# Shaping a minibinder for peptide deformylase

How does a small helical protein grip a surface where oily side chains lie among charged ones? It has to cover the hydrophobic patches closely while leaving each charge with water or a polar partner. That is the problem posed by this site on peptide deformylase from Roseobacteraceae, an enzyme that removes the formyl group from newly made proteins.

Target sequence: MAGVRSMIRTMREILTILEHPHPCLRTVCAPAKGEVNGLIRGMFDAMYRAPGRGLAAPQVGEPIRLFVMDPSWRDGLPDPRVFVNPEIVARQGHQVNEEACLSIPGTTRRLERARRVVLAYDGRNGRRQESFEGFVAAIVQHEVDHLDGVLILDHPQAA

The binder has 93 residues, with three helices and a trailing loop.

Starting sequence: DRFREFLLLVLREMLRLYREIQRLLDEGRVDEARRLFAEIRELAAFASANAWIVIGTPEAKEADRLADELDRRLKAIRRALGVSPDDADRGRI

Co-folded model of the target and the binder:
């Protein structure tokens, strides 16, 4: 097993996170098609190096409907998740979160988000639905916004 | 084939690490348990990025078994560690 991590490292793809006002960040993304495993590996690497808890494909120059997240790795418990062709199909409740964006360094915004969302996405065994609440729901809404060319700058500041 | 077998090796190594983390937490050795999470992160991200490769293959049954076990252990580890309220980046995305 000593070689497992070494082998993983030979498969790394180095991606650059694009910054506002790069036009890719304003693109309404097309459905993801075909094999995206290499892109996903690069997106995780970029997210962790930044560091961030979520990253959408347009932020690395790929205008497709794909995002990754890991909401708890900075709490010492990594849980990387991948969402292919995600769609928010239900929103419930309200919350205010302080959000930063890897593509807009040095800026934070207090935003109103739904407290709970239901996300549909392409899973291993077909289309799936999953509920998210609170902070994780805020990540999901933030990343889905990116797929529609929406940035935290577009939202009204919450009090 | 060889890449699919490698993915299974990654999942097995994750299971070994989760078992070690649980043992350390049971012994109250939280700092040592936290040091192992960097190793888990790299493996877990690789597994998540490549999980689609095994679908419809002979390896799929074993991968599903390992994933179920990893999920159970992750939930137990989350419970044991709790969430740190002092992480300044917790609410950031």
């Amino acid at each position: 097993m000593a070689g497992v991590r070494s082998m993983i490292r030979t498969m790394r793809e180095i991606l650059t996170i694009l910054e506002h006002p790069h036009p890719c960040l304003r693109t309404v993304c097309a459905p993801a098609k075909g094999e995206v495993n290499g892109l996903i590996r690069g997106m995780f690497d970029a997210m962790y190096r930044a560091p961030g808890r979520g990253l959408a494909a347009p932020q690395v120059g790929e205008p497709i409907r794909l995002f990754v997240m890991d909401p708890s790795w900075r709490d010492g418990l990594p849980d990387p998740r991948v969402f292919v062709n995600p769609e928010i199909v239900a929103r419930q409740g309200h919350q205010v979160n302080e959000e930063a964006c890897l593509s807009i360094p040095g800026t934070t915004r207090r935003l109103e988000r739904a407290r709970r969302v239901v996300l549909a996405y392409d899973g291993r065994n077909g289309r799936r639905q999953e509920s998210f609440e609170g902070f994780v729901a805020a990540i999901v809404q933030h990343e889905v916004d990116h797929l529609d060319g929406v940035l935290i700058l577009d939202h009204p500041q919450a009090a | 084939d060889r890449f699919r077998e490698f993915l299974l090796l990654v999942l097995r190594e994750m299971l070994r690490l989760y078992r070690e983390i649980q043992r350390l937490l049971d012994e109250g050795r939280v700092d040592e348990a936290r040091r192992l999470f960097a190793e888990i992160r790299e493996l877990a991200a690789f597994a998540s990025a490549n999980a689609w490769i095994v679908i419809g293959t002979p390896e799929a049954k074993e991968a599903d078994r390992l994933a179920d076990e990893l999920d159970r252990r992750l939930k137990a580890i989350r419970r044991a560690l709790g969430v740190s309220p002092d992480d300044a980046d917790r609410g950031r995305i």

All structures and binding effects here are computed predictions, not experimental measurements. Each round makes one change to the incumbent, the best design so far.

## Round 1: F to E at position 3

The binder's F3, in helix 1, rests against target M11. What happens when this aromatic ring gives way to a charged glutamate?

The result is a large predicted gain, and the variant becomes the incumbent. E3 lies near target E35, a like charge, which hardly explains the improvement. Elsewhere, binder L9 meets target V4 and binder N50 hydrogen bonds to target N37, while binder R34 loses a hydrogen bond. Removing the bulky ring may let the helices settle better.

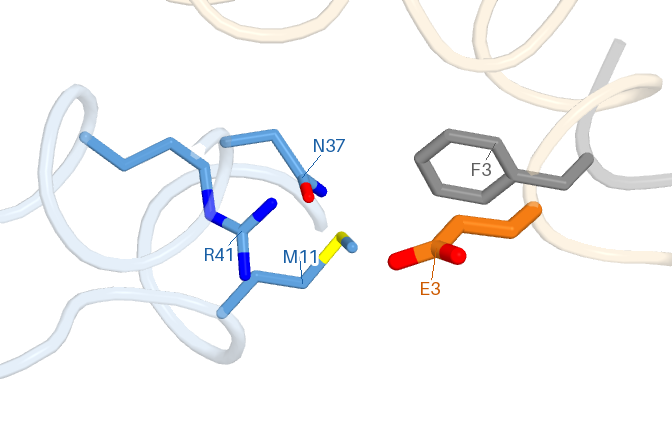
F to E at position 3, with the old side chain in gray, the new one in orange, and target M11, N37 and R41 in blue. Here and below, any dashes link polar atoms that lie close in one sampled model; the text follows the consensus of the predictions, so the two can differ.

## Round 2: R to P at position 41

In helix 2, binder R41 lies against target Y48, W73 and P78. How does proline fare in its place?

Predicted affinity falls sharply, so the incumbent stays. The model cannot place this variant reliably. Proline lacks both arginine's reach and the backbone NH that a helix needs, so it probably sacrifices the packing and may distort the helix too.

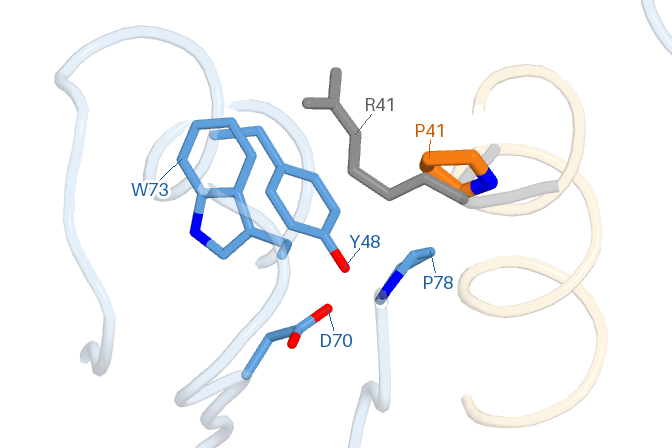
R to P at position 41, with target Y48, D70, W73 and P78.

## Round 3: I to T at position 53

Binder I53, at the end of helix 2, contacts target N37. Does a smaller, polar threonine make a difference beside that amide?

The modelled interaction is about as strong as before, and isoleucine stays. T53 only grazes N37, and binder N50 loses its hydrogen bond to that residue, while binder L81 gains contact with target L77. These shifts may be minor, or may offset one another.

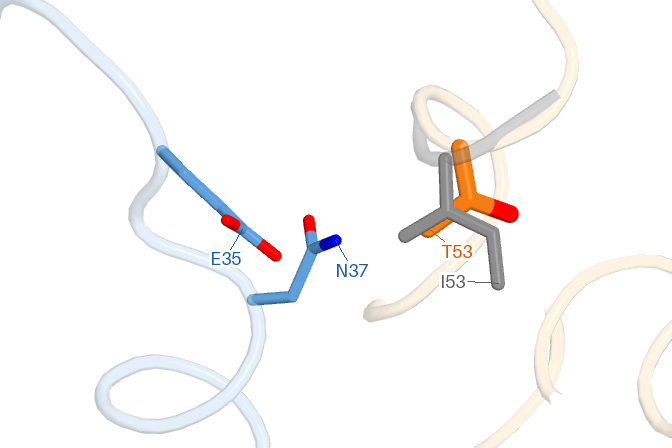
I to T at position 53, beside target E35 and N37.

## Round 4: F to L at position 6

From helix 1, binder F6 touches a hydrophobic strip of target V4, M7, I8 and M11. What does the smaller leucine do here?

Predicted affinity rises, and L6 joins the incumbent. Leucine touches only M7 and I8, but binder E3 now meets target M11 and forms a salt bridge with target R41. The backbone of binder E39 also hydrogen bonds to target R5. Less bulk plausibly lets the surrounding residues fit better.

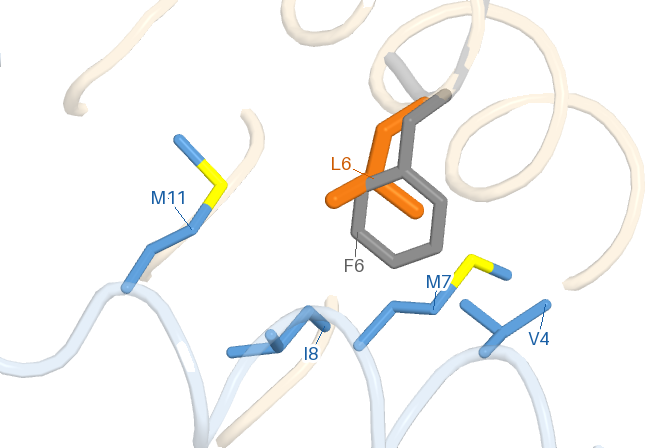
F to L at position 6, with target V4, M7, I8 and M11.

## Round 5: I to Y at position 93

The binder's terminal I93 nestles among target E99, F135, A138, I139 and H142, its backbone hydrogen bonded to that of A100. Would a tyrosine ring shift the prediction?

It stays about level, and the change is not kept. Y93 retains most of these contacts, reaches target R53 and G54, and hydrogen bonds to target N97. Extra contacts need not mean stronger predicted binding.

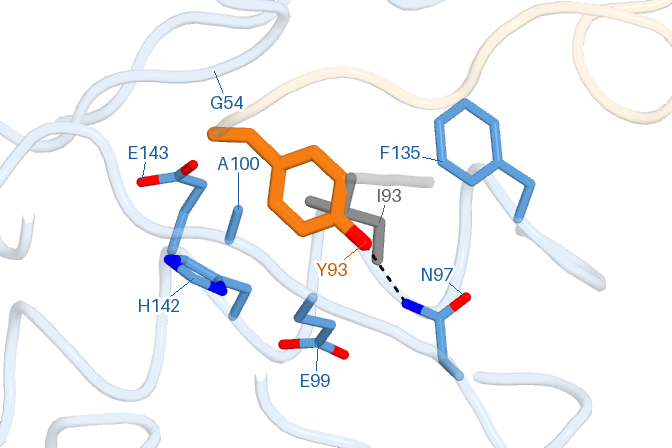
I to Y at position 93, with the old binder laid onto the new pose near target N97, E99, F135 and H142.

## Round 6: F to L at position 46

Binder F46 projects from helix 2 toward target I8, M11 and R41. How does trading this ring for leucine turn out?

The variant is much less likely to bind, by the model, and is set aside. L46 still touches I8 and R41 but misses M11, and binder E42 loses its salt bridge with target R9. The ring seems to fill a space that leucine cannot span.

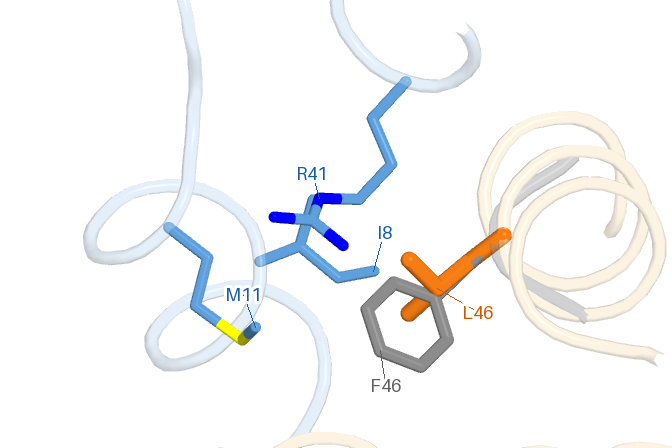
F to L at position 46, among target I8, M11 and R41.

## Round 7: R to E at position 41

Binder R41 still has target Y48, W73 and P78 for neighbours. What follows when glutamate reverses its charge?

A large predicted loss follows, with no dependable placement of the binder, and arginine remains. Glutamate suits helices, so helix disruption alone is unlikely to explain both losses at this position. The aromatic patch probably favors a long, positive side chain.

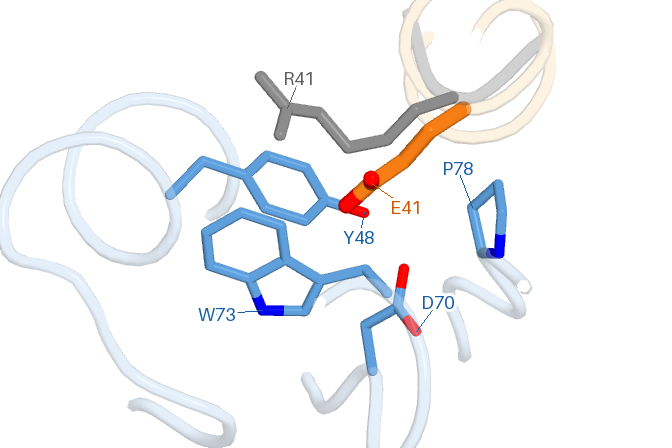
R to E at position 41, with the variant laid onto the earlier pose beside target Y48, D70, W73 and P78.

## Round 8: I to R at position 93

The contacts of binder I93 include the hydrophobic target residues F135 and I139. What if the tail ends in a charged arginine?

Predicted affinity hardly moves, and the incumbent holds. R93 leaves that site and merely brushes target D75, which suggests that the terminal contacts contribute little.

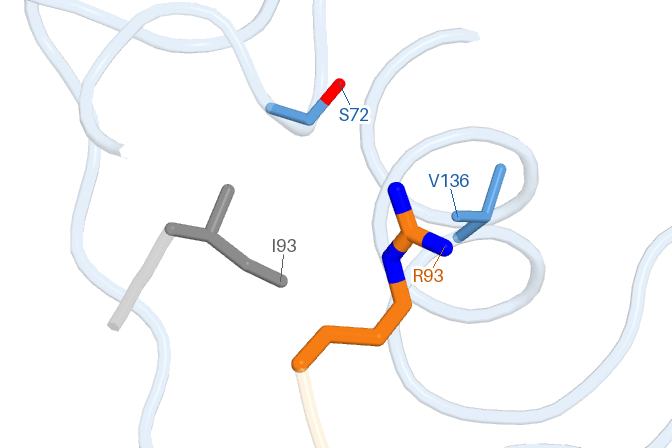
I to R at position 93, with the old binder laid onto the new pose and target S72 and V136 drawn.

## Round 9: G to R at position 91

Also in the tail, binder G91 makes only glancing contact with target F135. Does giving it a long, positive side chain matter?

The model sees essentially no difference, so glycine stays. R91 contacts target F135 and R53 and forms a salt bridge with target D75. Repulsion from R53 may cancel the benefit, or the tail may be too mobile to profit.

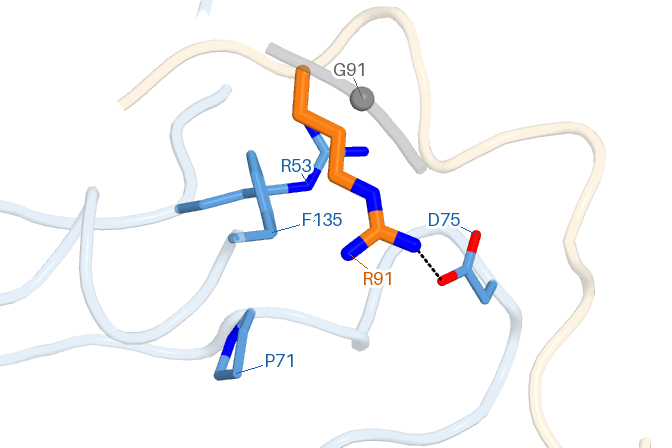
G to R at position 91, with target R53, P71, D75 and F135.

## Round 10: I to L at position 93

Leucine is an isomer of isoleucine. How does moving a branch affect binder I93, which sits by target F135, I139 and H142?

Predicted binding is much the same, and I93 is retained. L93 has no lasting contact with the target, further evidence that this position is not an anchor.

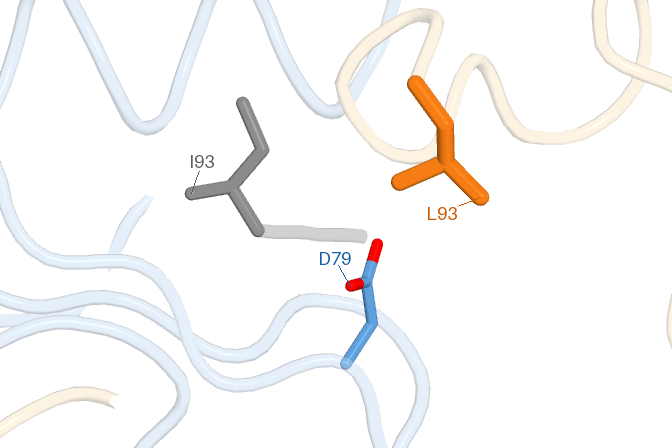
I to L at position 93, with the old binder laid onto the new pose and target D79 drawn.

## Round 11: A to M at position 49

Binder A49, in helix 2, tucks against target I40, R41 and F44. What comes of a longer hydrophobic side chain here?

The modelled interaction gets much weaker, and alanine stays. M49 reaches target N37 but loses F44, while binder S48 loses its hold on target F44 and P80, and binder F46 parts from target M11. Methionine probably props the helix away from its seat.

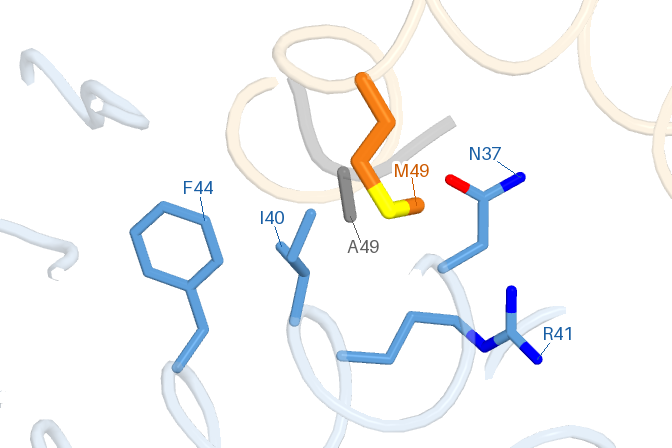
A to M at position 49, with target N37, I40, R41 and F44.

## Round 12: A to F at position 45

One helical turn earlier, binder A45 touches target F44 and P80. How does a phenylalanine do beside those rings?

Predicted affinity falls steeply, and the change is dropped. F45 contacts target F44, D45 and Y48 but gives up P80, and binder V10, R34 and A38 lose contacts as well. The likely cause is too much bulk where the helix approaches the target closely.

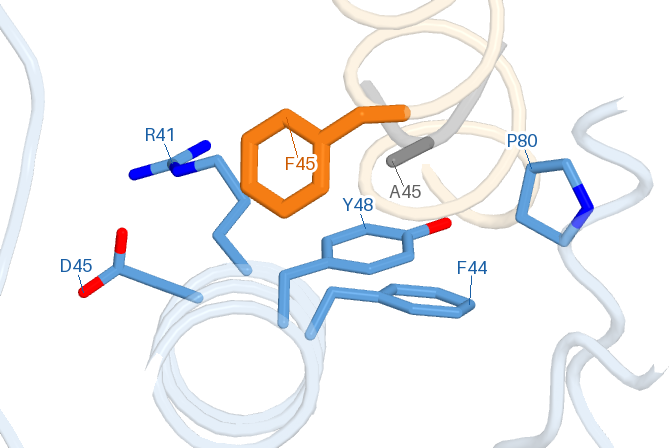
A to F at position 45, with target F44, D45, Y48 and P80.

## Round 13: E to S at position 3

Binder E3 now touches target M11 and pairs with target R41, though it remains near the negative E35. What does a short, neutral serine bring?

It brings a predicted loss, so E3 stays. S3 scarcely reaches M11 or R41. Any relief from charge repulsion seems to be outweighed by the lost reach.

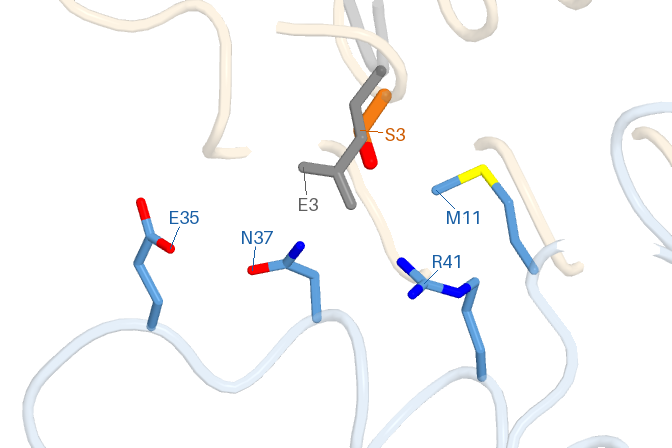
E to S at position 3, with target M11, E35, N37 and R41.

## Round 14: L to K at position 74

Binder L74, in helix 3, has no consistent partner on the target. Does a lysine there alter anything?

The modelled interaction gets stronger, and K74 enters the incumbent. It lies against target D79 and forms a salt bridge with it. Binder R78 gives up its own bridge to D79 and hydrogen bonds to target S72 and the backbone of L77. The gain plausibly comes from this broader polar network.

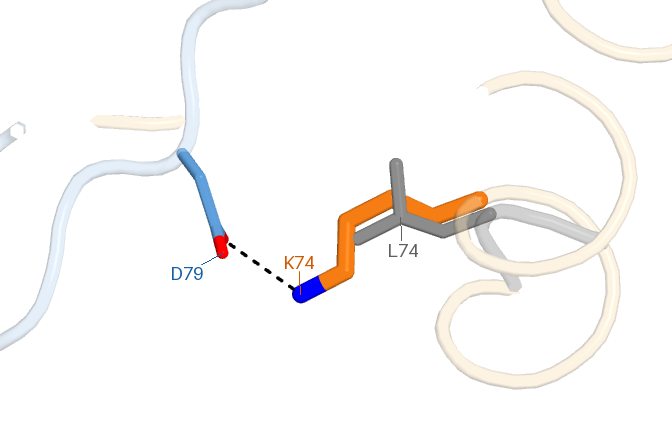
L to K at position 74, next to target D79.

## Round 15: E to L at position 3

In this incumbent, binder E3 touches target M11, bridges to target R41 and hydrogen bonds to target N37. How does leucine, similar in size but nonpolar, compare?

The two are about even in predicted affinity, and E3 is kept. L3 preserves only the M11 contact, but also avoids repulsion from target E35. Alongside the results for phenylalanine and serine, this suggests that medium size matters more here than charge.

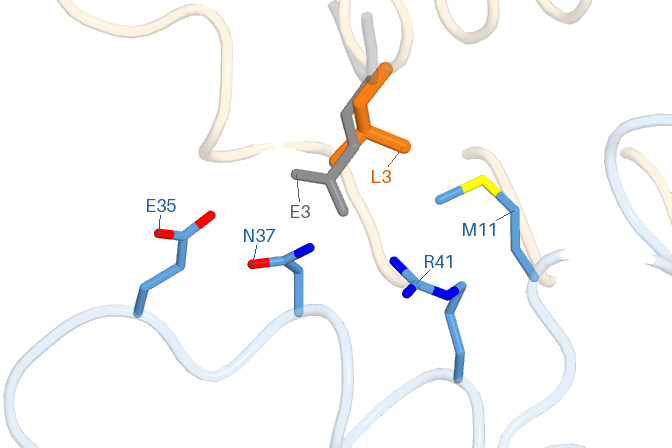
E to L at position 3, with target M11, E35, N37 and R41.

## Round 16: R to A at position 34

Early in helix 2, binder R34 hydrogen bonds to the backbone of target D75. What is the effect of trimming it to alanine?

There is no appreciable predicted effect, and the incumbent stands. A34 loses the bond and just skims target G76. That bond comes and goes among variants, so it is probably worth little.

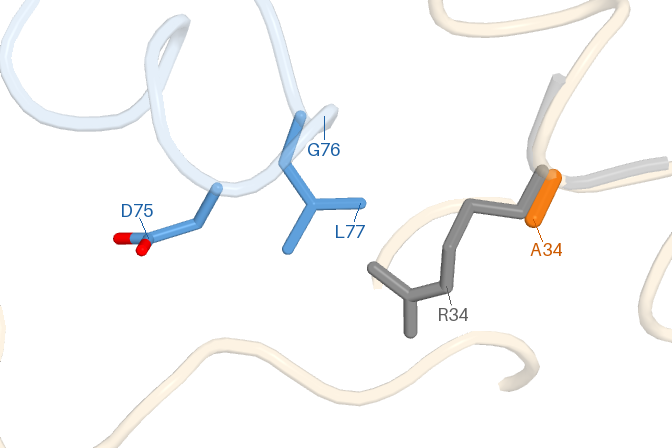
R to A at position 34, with target D75, G76 and L77.

## Round 17: L to R at position 81

Binder L81, in helix 3, leans on target L77, close to the acidic D75. How does arginine fare in this mixed setting?

The predicted loss is large, and leucine stays. R81 makes only faint contact with target D75, G76 and L77, and distant binder E3 loses its polar links to target N37 and R41. Giving up the leucine pairing may shift how the whole binder sits.

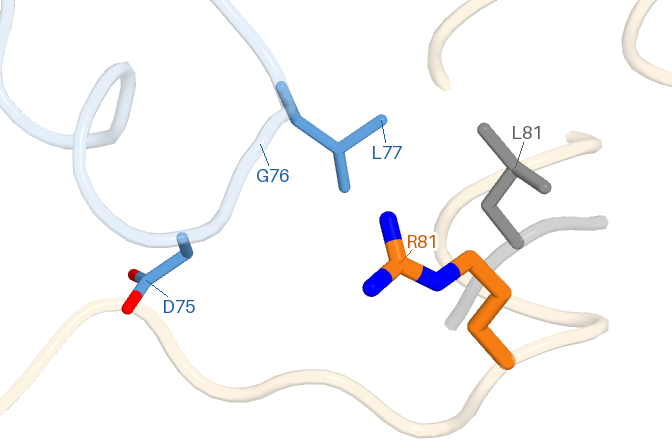
L to R at position 81, with target D75, G76 and L77.

## Round 18: S to V at position 48

Binder S48, in helix 2, touches target F44 and hydrogen bonds to the backbone of target P80. What happens with valine, which has no hydroxyl?

The variant is about as likely to bind, by the model, and S48 remains. V48 fits against target F44, P80 and V82, so hydrophobic contact may make up for the missing hydrogen bond.

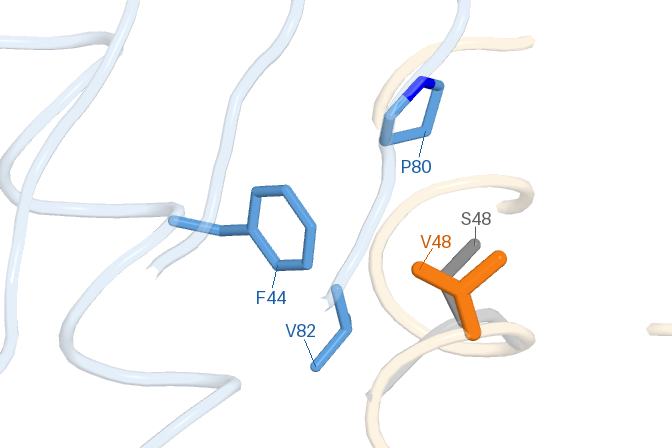
S to V at position 48, with target F44, P80 and V82.

## The resulting design

The best design overall carries F to E at position 3, F to L at position 6 and L to K at position 74. Together they give a large predicted gain over the start, with a confidently modelled interface.

Final sequence: DRERELLLLVLREMLRLYREIQRLLDEGRVDEARRLFAEIRELAAFASANAWIVIGTPEAKEADRLADELDRRKKAIRRALGVSPDDADRGRI

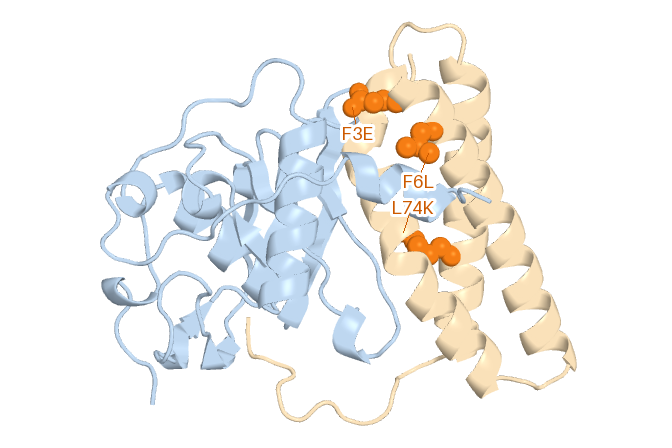
The whole final complex, with the target pale blue, the binder pale orange and side chains that differ from the start as orange spheres.

## What this target wants from a binder

The predictions favor a closely seated helix 2 as the core of the interface. It calls for arginine at position 41 against target Y48, W73 and P78, phenylalanine at 46 reaching target M11, and small side chains at 45 and 49 beside target F44. Position 48 accepts serine or valine. Salt bridges from binder E42, D64 and D68 to target arginines surround this core, though no round tests them directly.

On the flanks, the model prefers medium-sized side chains in helix 1: glutamate or leucine at 3, and leucine at 6. In helix 3 it favors lysine at 74 for target D79 and leucine at 81 for target L77. The changes tried at 34, 53, 91 and 93 make little predicted difference.

The predictions argue against bulk at 45 and 49, proline or glutamate at 41, shrinking 46, arginine at 81, phenylalanine at 3 or 6, and a side chain at 3 too short to reach the target.